# Sequence changes in a minibinder against an Arabidopsis PAN domain

The target was the PAN domain of EP1-like glycoprotein 3 from Arabidopsis thaliana: CDPKTFHYFKIEGADSFMTKYNGGSSTTESACGDKCTRDCKCLGFFYNRKSSRCWLGYELKTLTRTGDSSLVAYVKAP

The starting design was a 93-residue minibinder: SKLEEVANKVVDLVKDYKKKIKQYPDNKEAWRREFRMAVDFLMKDLDNMKHEDKKIIKSIKRILRILKRKVKKGKELDISEKELKKLLKKILN

Computed backbone of the complex, before any changes:
């Protein structure tokens, strides 16, 4: 996939069903984004700024808003 | 214990899934995929617990596989929160 064909739309206080059951990976926000950019199937990524945990998202219909501002979602957009 | 934590997550996962399927009936397939991915993550966590009782791990994994198969087939999860807690408590003891 070509990273020039999209940008990330940021959603603060957004979460996914999976972050409760998956511990994620310890990484930087930038590295988390790089992982999603390299993966053509990745639709976006979630990052917890307090814990430095990264999750790649493959389903956008289950995205939900939360009151936890430490969680941020980045969604691939044209 | 770590096994107890995973068992609690299994109960929570089933409870959360049933709620989401009811709350968002137009998005059922998306939530079924999320459930199956969550099961896969919990199975991986169990595989990494080298110091825990292998028979208990195997039993929890069997429950997870049954749940995953039912959801993959589009079937409802009949088991109640109370029944699931009781089953997992037996396995842990």
């Amino acid at each position: 996939c070509d990273p020039k064909t999209f940008h990330y739309f940021k959603i603060e206080g957004a979460d996914s069903f999976m972050t409760k059951y998956n511990g994620g990976s310890s990484t930087t926000e930038s590295a988390c984004g790089d992982k999603c950019t390299r993966d053509c199937k990745c639709l976006g990524f979630f990052y917890n700024r307090k814990s430095s945990r990264c999750w790649l998202g493959y389903e956008l219909k289950t995205l939900t808003r939360t009151g936890d501002s430490s969680l941020v979602a980045y969604v691939k957009a044209p | 214990s770590k096994l107890e934590e995973v068992a609690n997550k299994v109960v929570d996962l089933v409870k959360d899934y049933k709620k989401k399927i009811k709350q968002y009936p137009d998005n059922k397939e998306a939530w079924r995929r999320e459930f199956r991915m969550a099961v896969d993550f919990l199975m991986k966590d169990l595989d990494n617990m080298k110091h825990e009782d292998k028979k208990i791990i195997k039993s929890i994994k069997r429950i997870l596989r049954i749940l995953k198969r039912k959801v993959k087939k589009g079937k409802e999860l009949d088991i109640s929160e109370k029944e699931l807690k009781k089953l997992l408590k037996k396995i842990l003891n």

The site combined helical target residues F17, M18, K20 and Y21 with loop residues N22, G23, Y58, E59, K61 and T62, and strand residues S16 and T64. The binder met it with its first two helices.

All structures and binding changes were computed, and none was confirmed by measurement. Each trial made substitutions in the best binder so far, called the incumbent, and was compared with it.

## Trial 1: S1G+D45R

For S1G+D45R, the predicted verdict was an improved binder. Position 1, in a loop, stayed clear of the target. In helix 2, D45 had grazed target Y21, while arginine made no lasting contact. Hydrogen bonds appeared elsewhere, from binder K9 to the backbone of target K20 and from binder E34 to target T62. Any benefit was probably indirect, and both substitutions were carried forward.

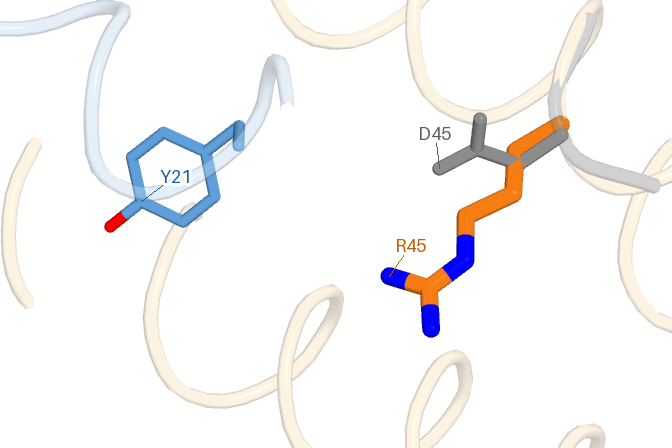
D45R near target Y21, with the old side chain in gray, the new one in orange and target residues in blue. In every panel, a dashed line is a polar contact in that particular model; the description keeps to bonds found in a majority of the models.

## Trial 2: R33V+E34N

Against the incumbent, R33V+E34N was predicted to be far worse. In helix 2, R33 had formed a salt bridge with target E59, while E34 lay against target F17, E59 and T62 and hydrogen-bonded to T62. The variant could not be placed reliably on the target. Both replacements were shorter and uncharged, so lost reach and charge were plausible causes.

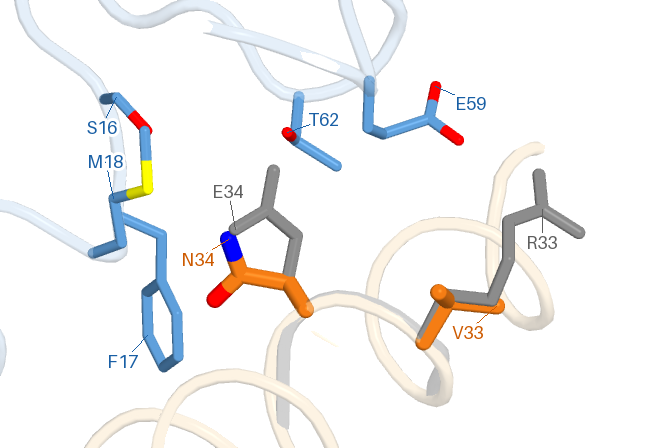
R33V+E34N laid onto the earlier design's pose, with target S16, F17, M18, E59 and T62.

## Trial 3: K82E

Under K82E, predicted binding was essentially preserved. Neither side chain at this helix 4 position engaged the target, which may be why reversing the charge mattered little. The incumbent stayed.

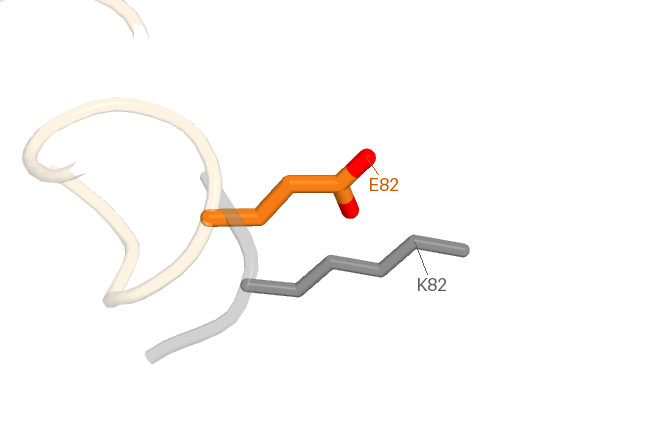
K82E, with no target residue close enough to draw.

## Trial 4: D12S+R33I

The bottom line on D12S+R33I was much poorer predicted binding. D12, in helix 1, had shared a backbone hydrogen bond with target Y21, and isoleucine could not reproduce the salt bridge from R33 to target E59. No dependable binding geometry emerged. Two large losses now involved R33, suggesting that its charge mattered, though it was never changed alone.

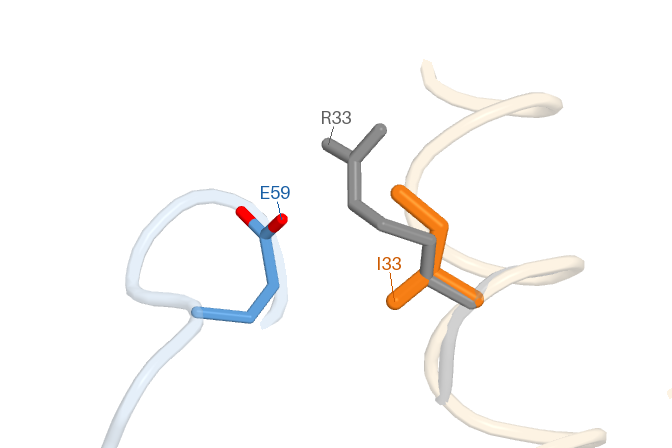
R33I laid onto the earlier design's pose, with target E59.

## Trial 5: F35V

The F35V form was predicted to grip the target more tightly. In helix 2, phenylalanine had only brushed target F17, whereas valine settled against it. Binder D12 also gained contact with target K20. The smaller hydrophobic side chain may have allowed a closer fit around the target's ring, and V35 joined the incumbent.

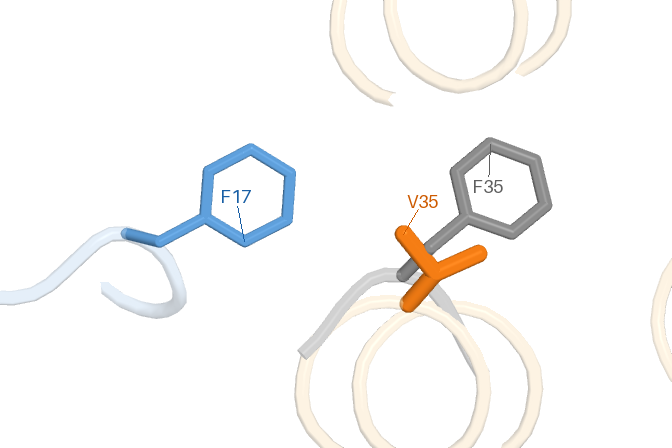
F35V beside target F17.

## Trial 6: W31Y+F41N

W31Y+F41N yielded an impaired binder in the prediction. Both positions lay in helix 2. Tyrosine kept tryptophan's contacts with target F17 and T62, but asparagine retained only target N22, giving up the contact F41 had made with target M18. A small polar amide was plausibly a poor partner for methionine, although helix 1 contacts also shifted. The pair was dropped.

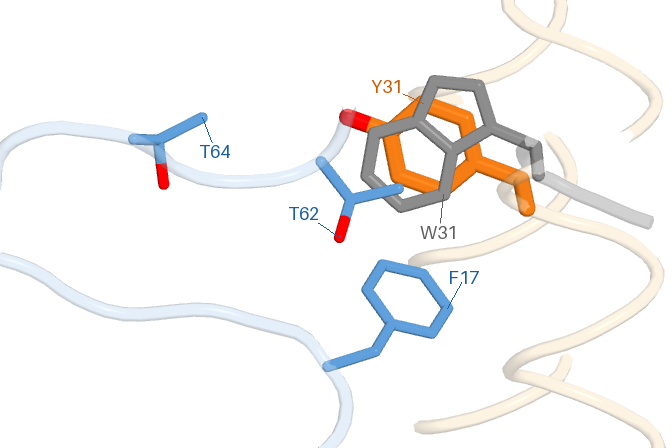
W31Y with target F17, T62 and T64.

## Trial 7: W31Y

W31Y alone was also computed to be worse than the incumbent, so F41N was not needed to explain the preceding loss. Tyrosine again met target F17 and T62. Despite gains elsewhere, binder K9 lost its contacts with target K20 and Y21, and binder D12 left target K20. The smaller ring may have changed how the helices sat, and W31 stayed.

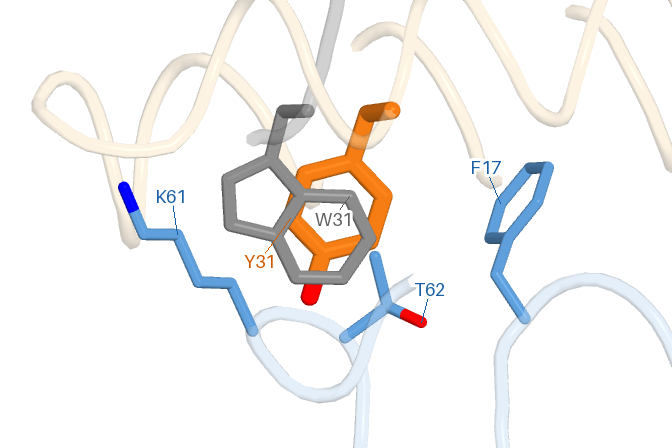
W31Y with target F17, K61 and T62.

## Trial 8: E34Y

With E34Y, predicted binding was severely impaired, and the binder's placement became uncertain. Glutamate had fitted among target F17, E59 and T62, accepting a hydrogen bond from the threonine. A bulky, rigid ring probably could not reproduce that fit. This single substitution showed how sensitive position 34 was.

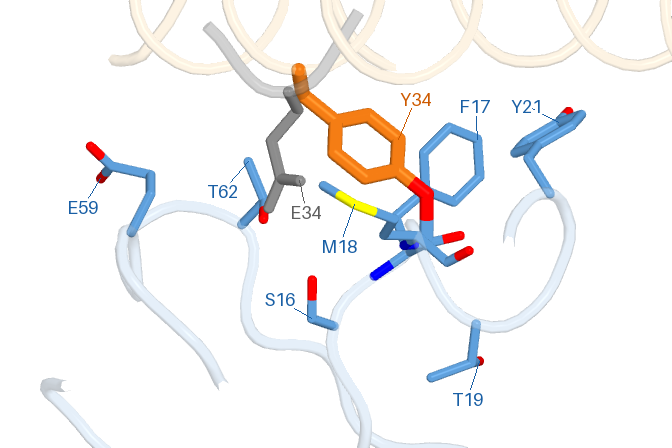
E34Y with target S16, F17, M18, T19, Y21, E59 and T62.

## Trial 9: A38I+V39A

A38I+V39A came down to improved predicted binding. In helix 2, A38 had reached only target Y21, while isoleucine spanned target F17, M18 and Y21. Position 39 made no lasting contact before or after. Fuller coverage of this hydrophobic patch was the likeliest explanation, though the substitutions were not separated and some other contacts, including binder L13 with target F17, were lost. Both were kept.

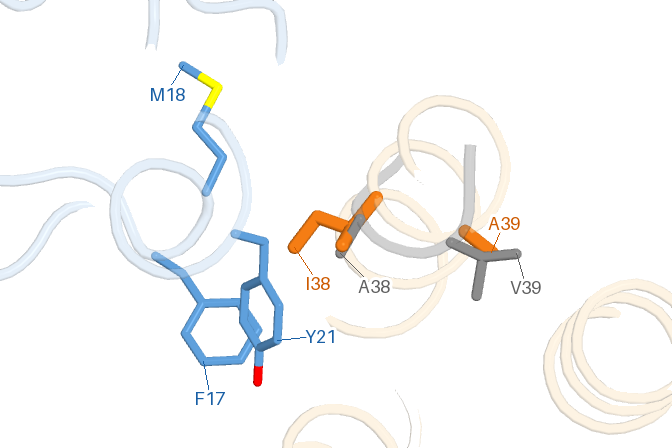
A38I+V39A with target F17, M18 and Y21.

## Trial 10: W31Y

On the new incumbent, the W31Y form was expected to hold the target more tightly. Tyrosine still lay against target F17 and T62. Binder L13 regained target F17, binder D16 leaned against target Y21, and binder E34 reached target M18, while backbone hydrogen bonds to target Y21 were lost.

This substitution had been unfavorable before A38I+V39A. Perhaps the smaller ring fitted better once isoleucine shared target F17, a reminder that a substitution's value can depend on its neighbors. Y31 was carried forward.

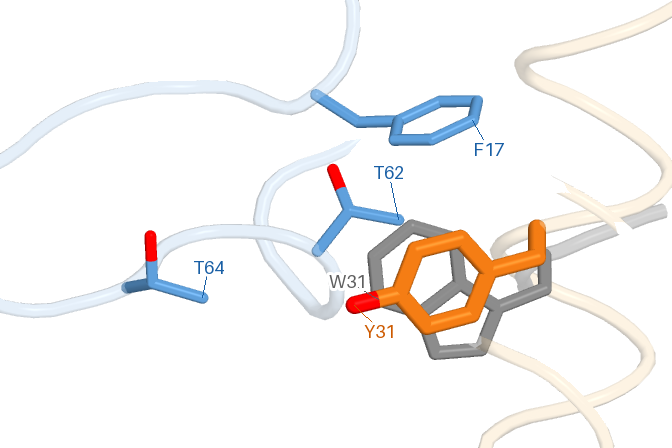
W31Y with target F17, T62 and T64.

## Trial 11: K19R+L67F

K19R+L67F was predicted to give a roughly equivalent binder. Position 19 in helix 1 and position 67 in helix 3 both remained off the interface, keeping their charged and hydrophobic characters, respectively. Contacts around target Y21 and M18 were reshuffled without clear benefit, and the incumbent stood.

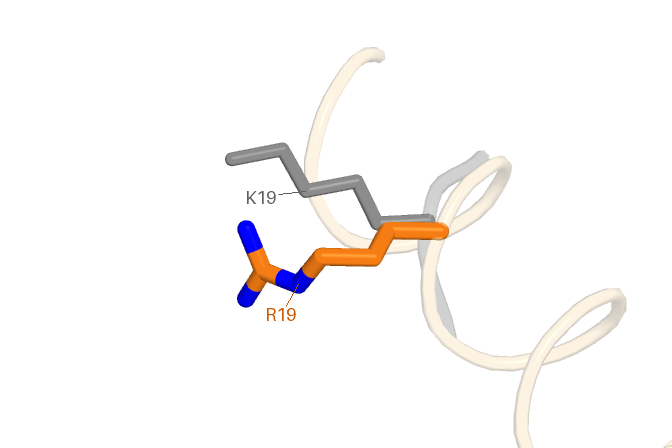
K19R, with no target residue near enough to show.

## Trial 12: K28A

Relative to the incumbent, K28A was computed to be far worse. Neither residue at this helix 2 position engaged the target, so direct contacts did not explain the drop. Among other shifts, binder D16 lost its salt bridge with target K20 and binder K9 left target Y21, suggesting an indirect disturbance. K28 was retained.

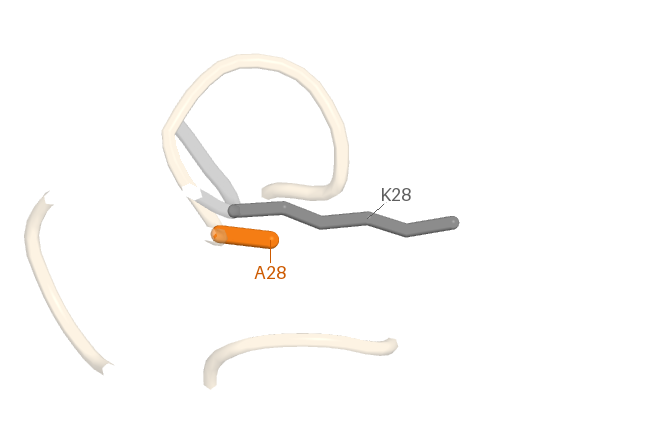
K28A, with no target residue within drawing range.

## Trial 13: Y31E+M37Q

Modelled binding under Y31E+M37Q was greatly impaired. Glutamate at position 31 kept target T62 but lost target F17. Also in helix 2, M37 had rested against target Y58, whereas glutamine only skimmed target Y58 and E59. Both substitutions put more polar groups beside aromatic rings, and either could have caused the loss. Neither was kept.

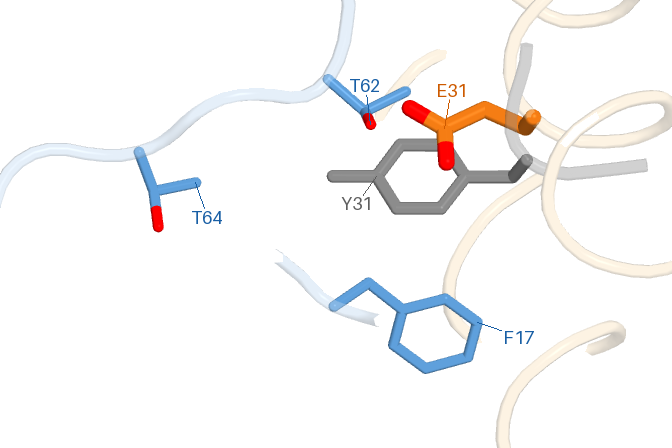
Y31E with target F17, T62 and T64.

## Trial 14: L87K

The result for L87K was poorer predicted binding. This helix 4 position lay away from the target with either side chain, and only the contact between binder D12 and target K20 disappeared. The contacts offered little explanation, and the incumbent remained.

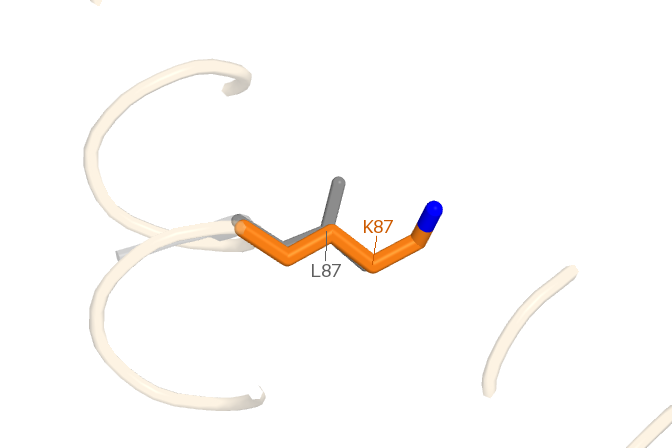
L87K, with no target residue close enough to appear.

## Trial 15: Y17F+L87K

The Y17F+L87K form was predicted to bind more tightly. Binder position 17, in helix 1, only grazed target F17 with or without its hydroxyl, and K87 made no lasting contact. Elsewhere, binder N27 gained a hydrogen bond to the backbone of target K61, and binder E34 regained target E59. Because L87K alone had been unfavorable, the gain pointed to Y17F, at least alongside K87, perhaps through a subtle repositioning. Both were adopted.

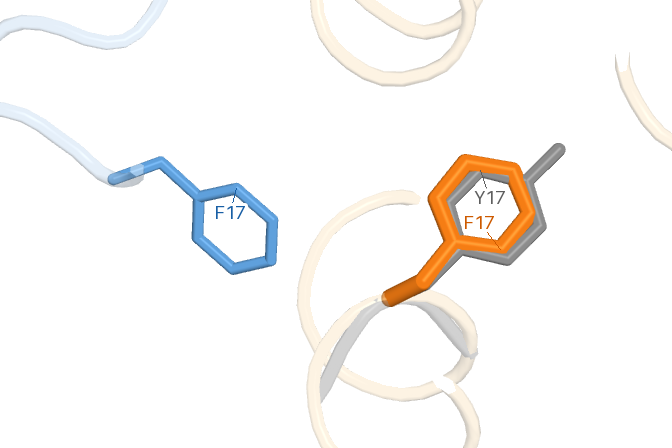
The binder's Y17F beside target F17.

## Trial 16: I38A+F41W

For I38A+F41W, the computed verdict was a strongly impaired binder. Alanine gave up isoleucine's contacts with target F17 and M18 and scarcely reached target Y21. Tryptophan kept contact with target N22, hydrogen-bonded to it and extended to target G23, but binder D16 lost its salt bridge with target K20. Uncovering the hydrophobic patch probably outweighed the additions, although tryptophan's bulk could also have contributed. The pair was rejected.

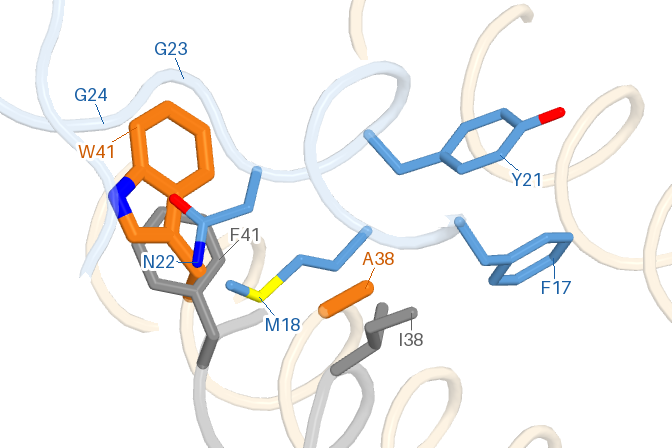
I38A+F41W with target F17, M18, Y21, N22, G23 and G24.

## The final design

The best design overall came from trial 15 and carried S1G+Y17F+W31Y+F35V+A38I+V39A+D45R+L87K: GKLEEVANKVVDLVKDFKKKIKQYPDNKEAYRREVRMIADFLMKRLDNMKHEDKKIIKSIKRILRILKRKVKKGKELDISEKELKKKLKKILN

It was predicted to bind far better than the starting design, with a confidently modelled interface.

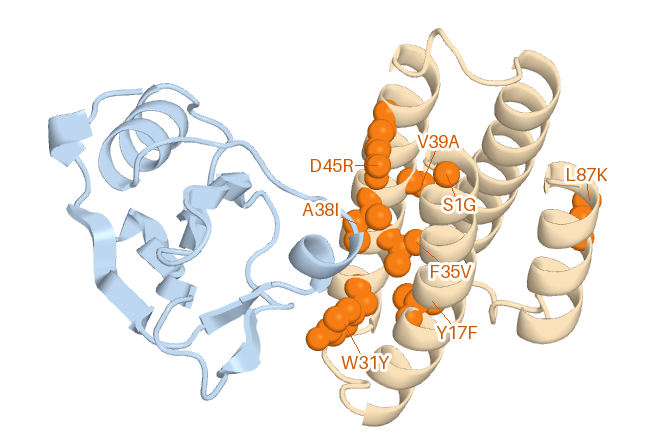
The final complex, with the target in pale blue, the binder in pale orange and side chains that differ from the start as orange spheres.

## What this target wants from a binder

The predictions favored hydrophobic coverage of target F17, M18 and Y21, centered on binder I38 and supported by binder L13 and the long side chains of binder K9 and K20. They favored an aromatic residue at binder position 31, with tyrosine preferred only after A38I+V39A, and valine over phenylalanine at position 35. At the edges, binder M37 covered target Y58 and binder F41 met target N22.

Around that patch, the favored designs kept specific polar partners. Binder D16 paired with target K20 and Y21, binder R33 with target E59, and binder E34 with target T62. In the final design, binder N27 also reached the backbone of target K61.

The predictions argued against tyrosine at binder position 34 and, less directly because the substitutions came in pairs, against removing R33, shrinking I38, or making positions 31 and 37 more polar. They also cautioned against treating residues outside the interface as free to change, since K28A alone brought a large predicted loss.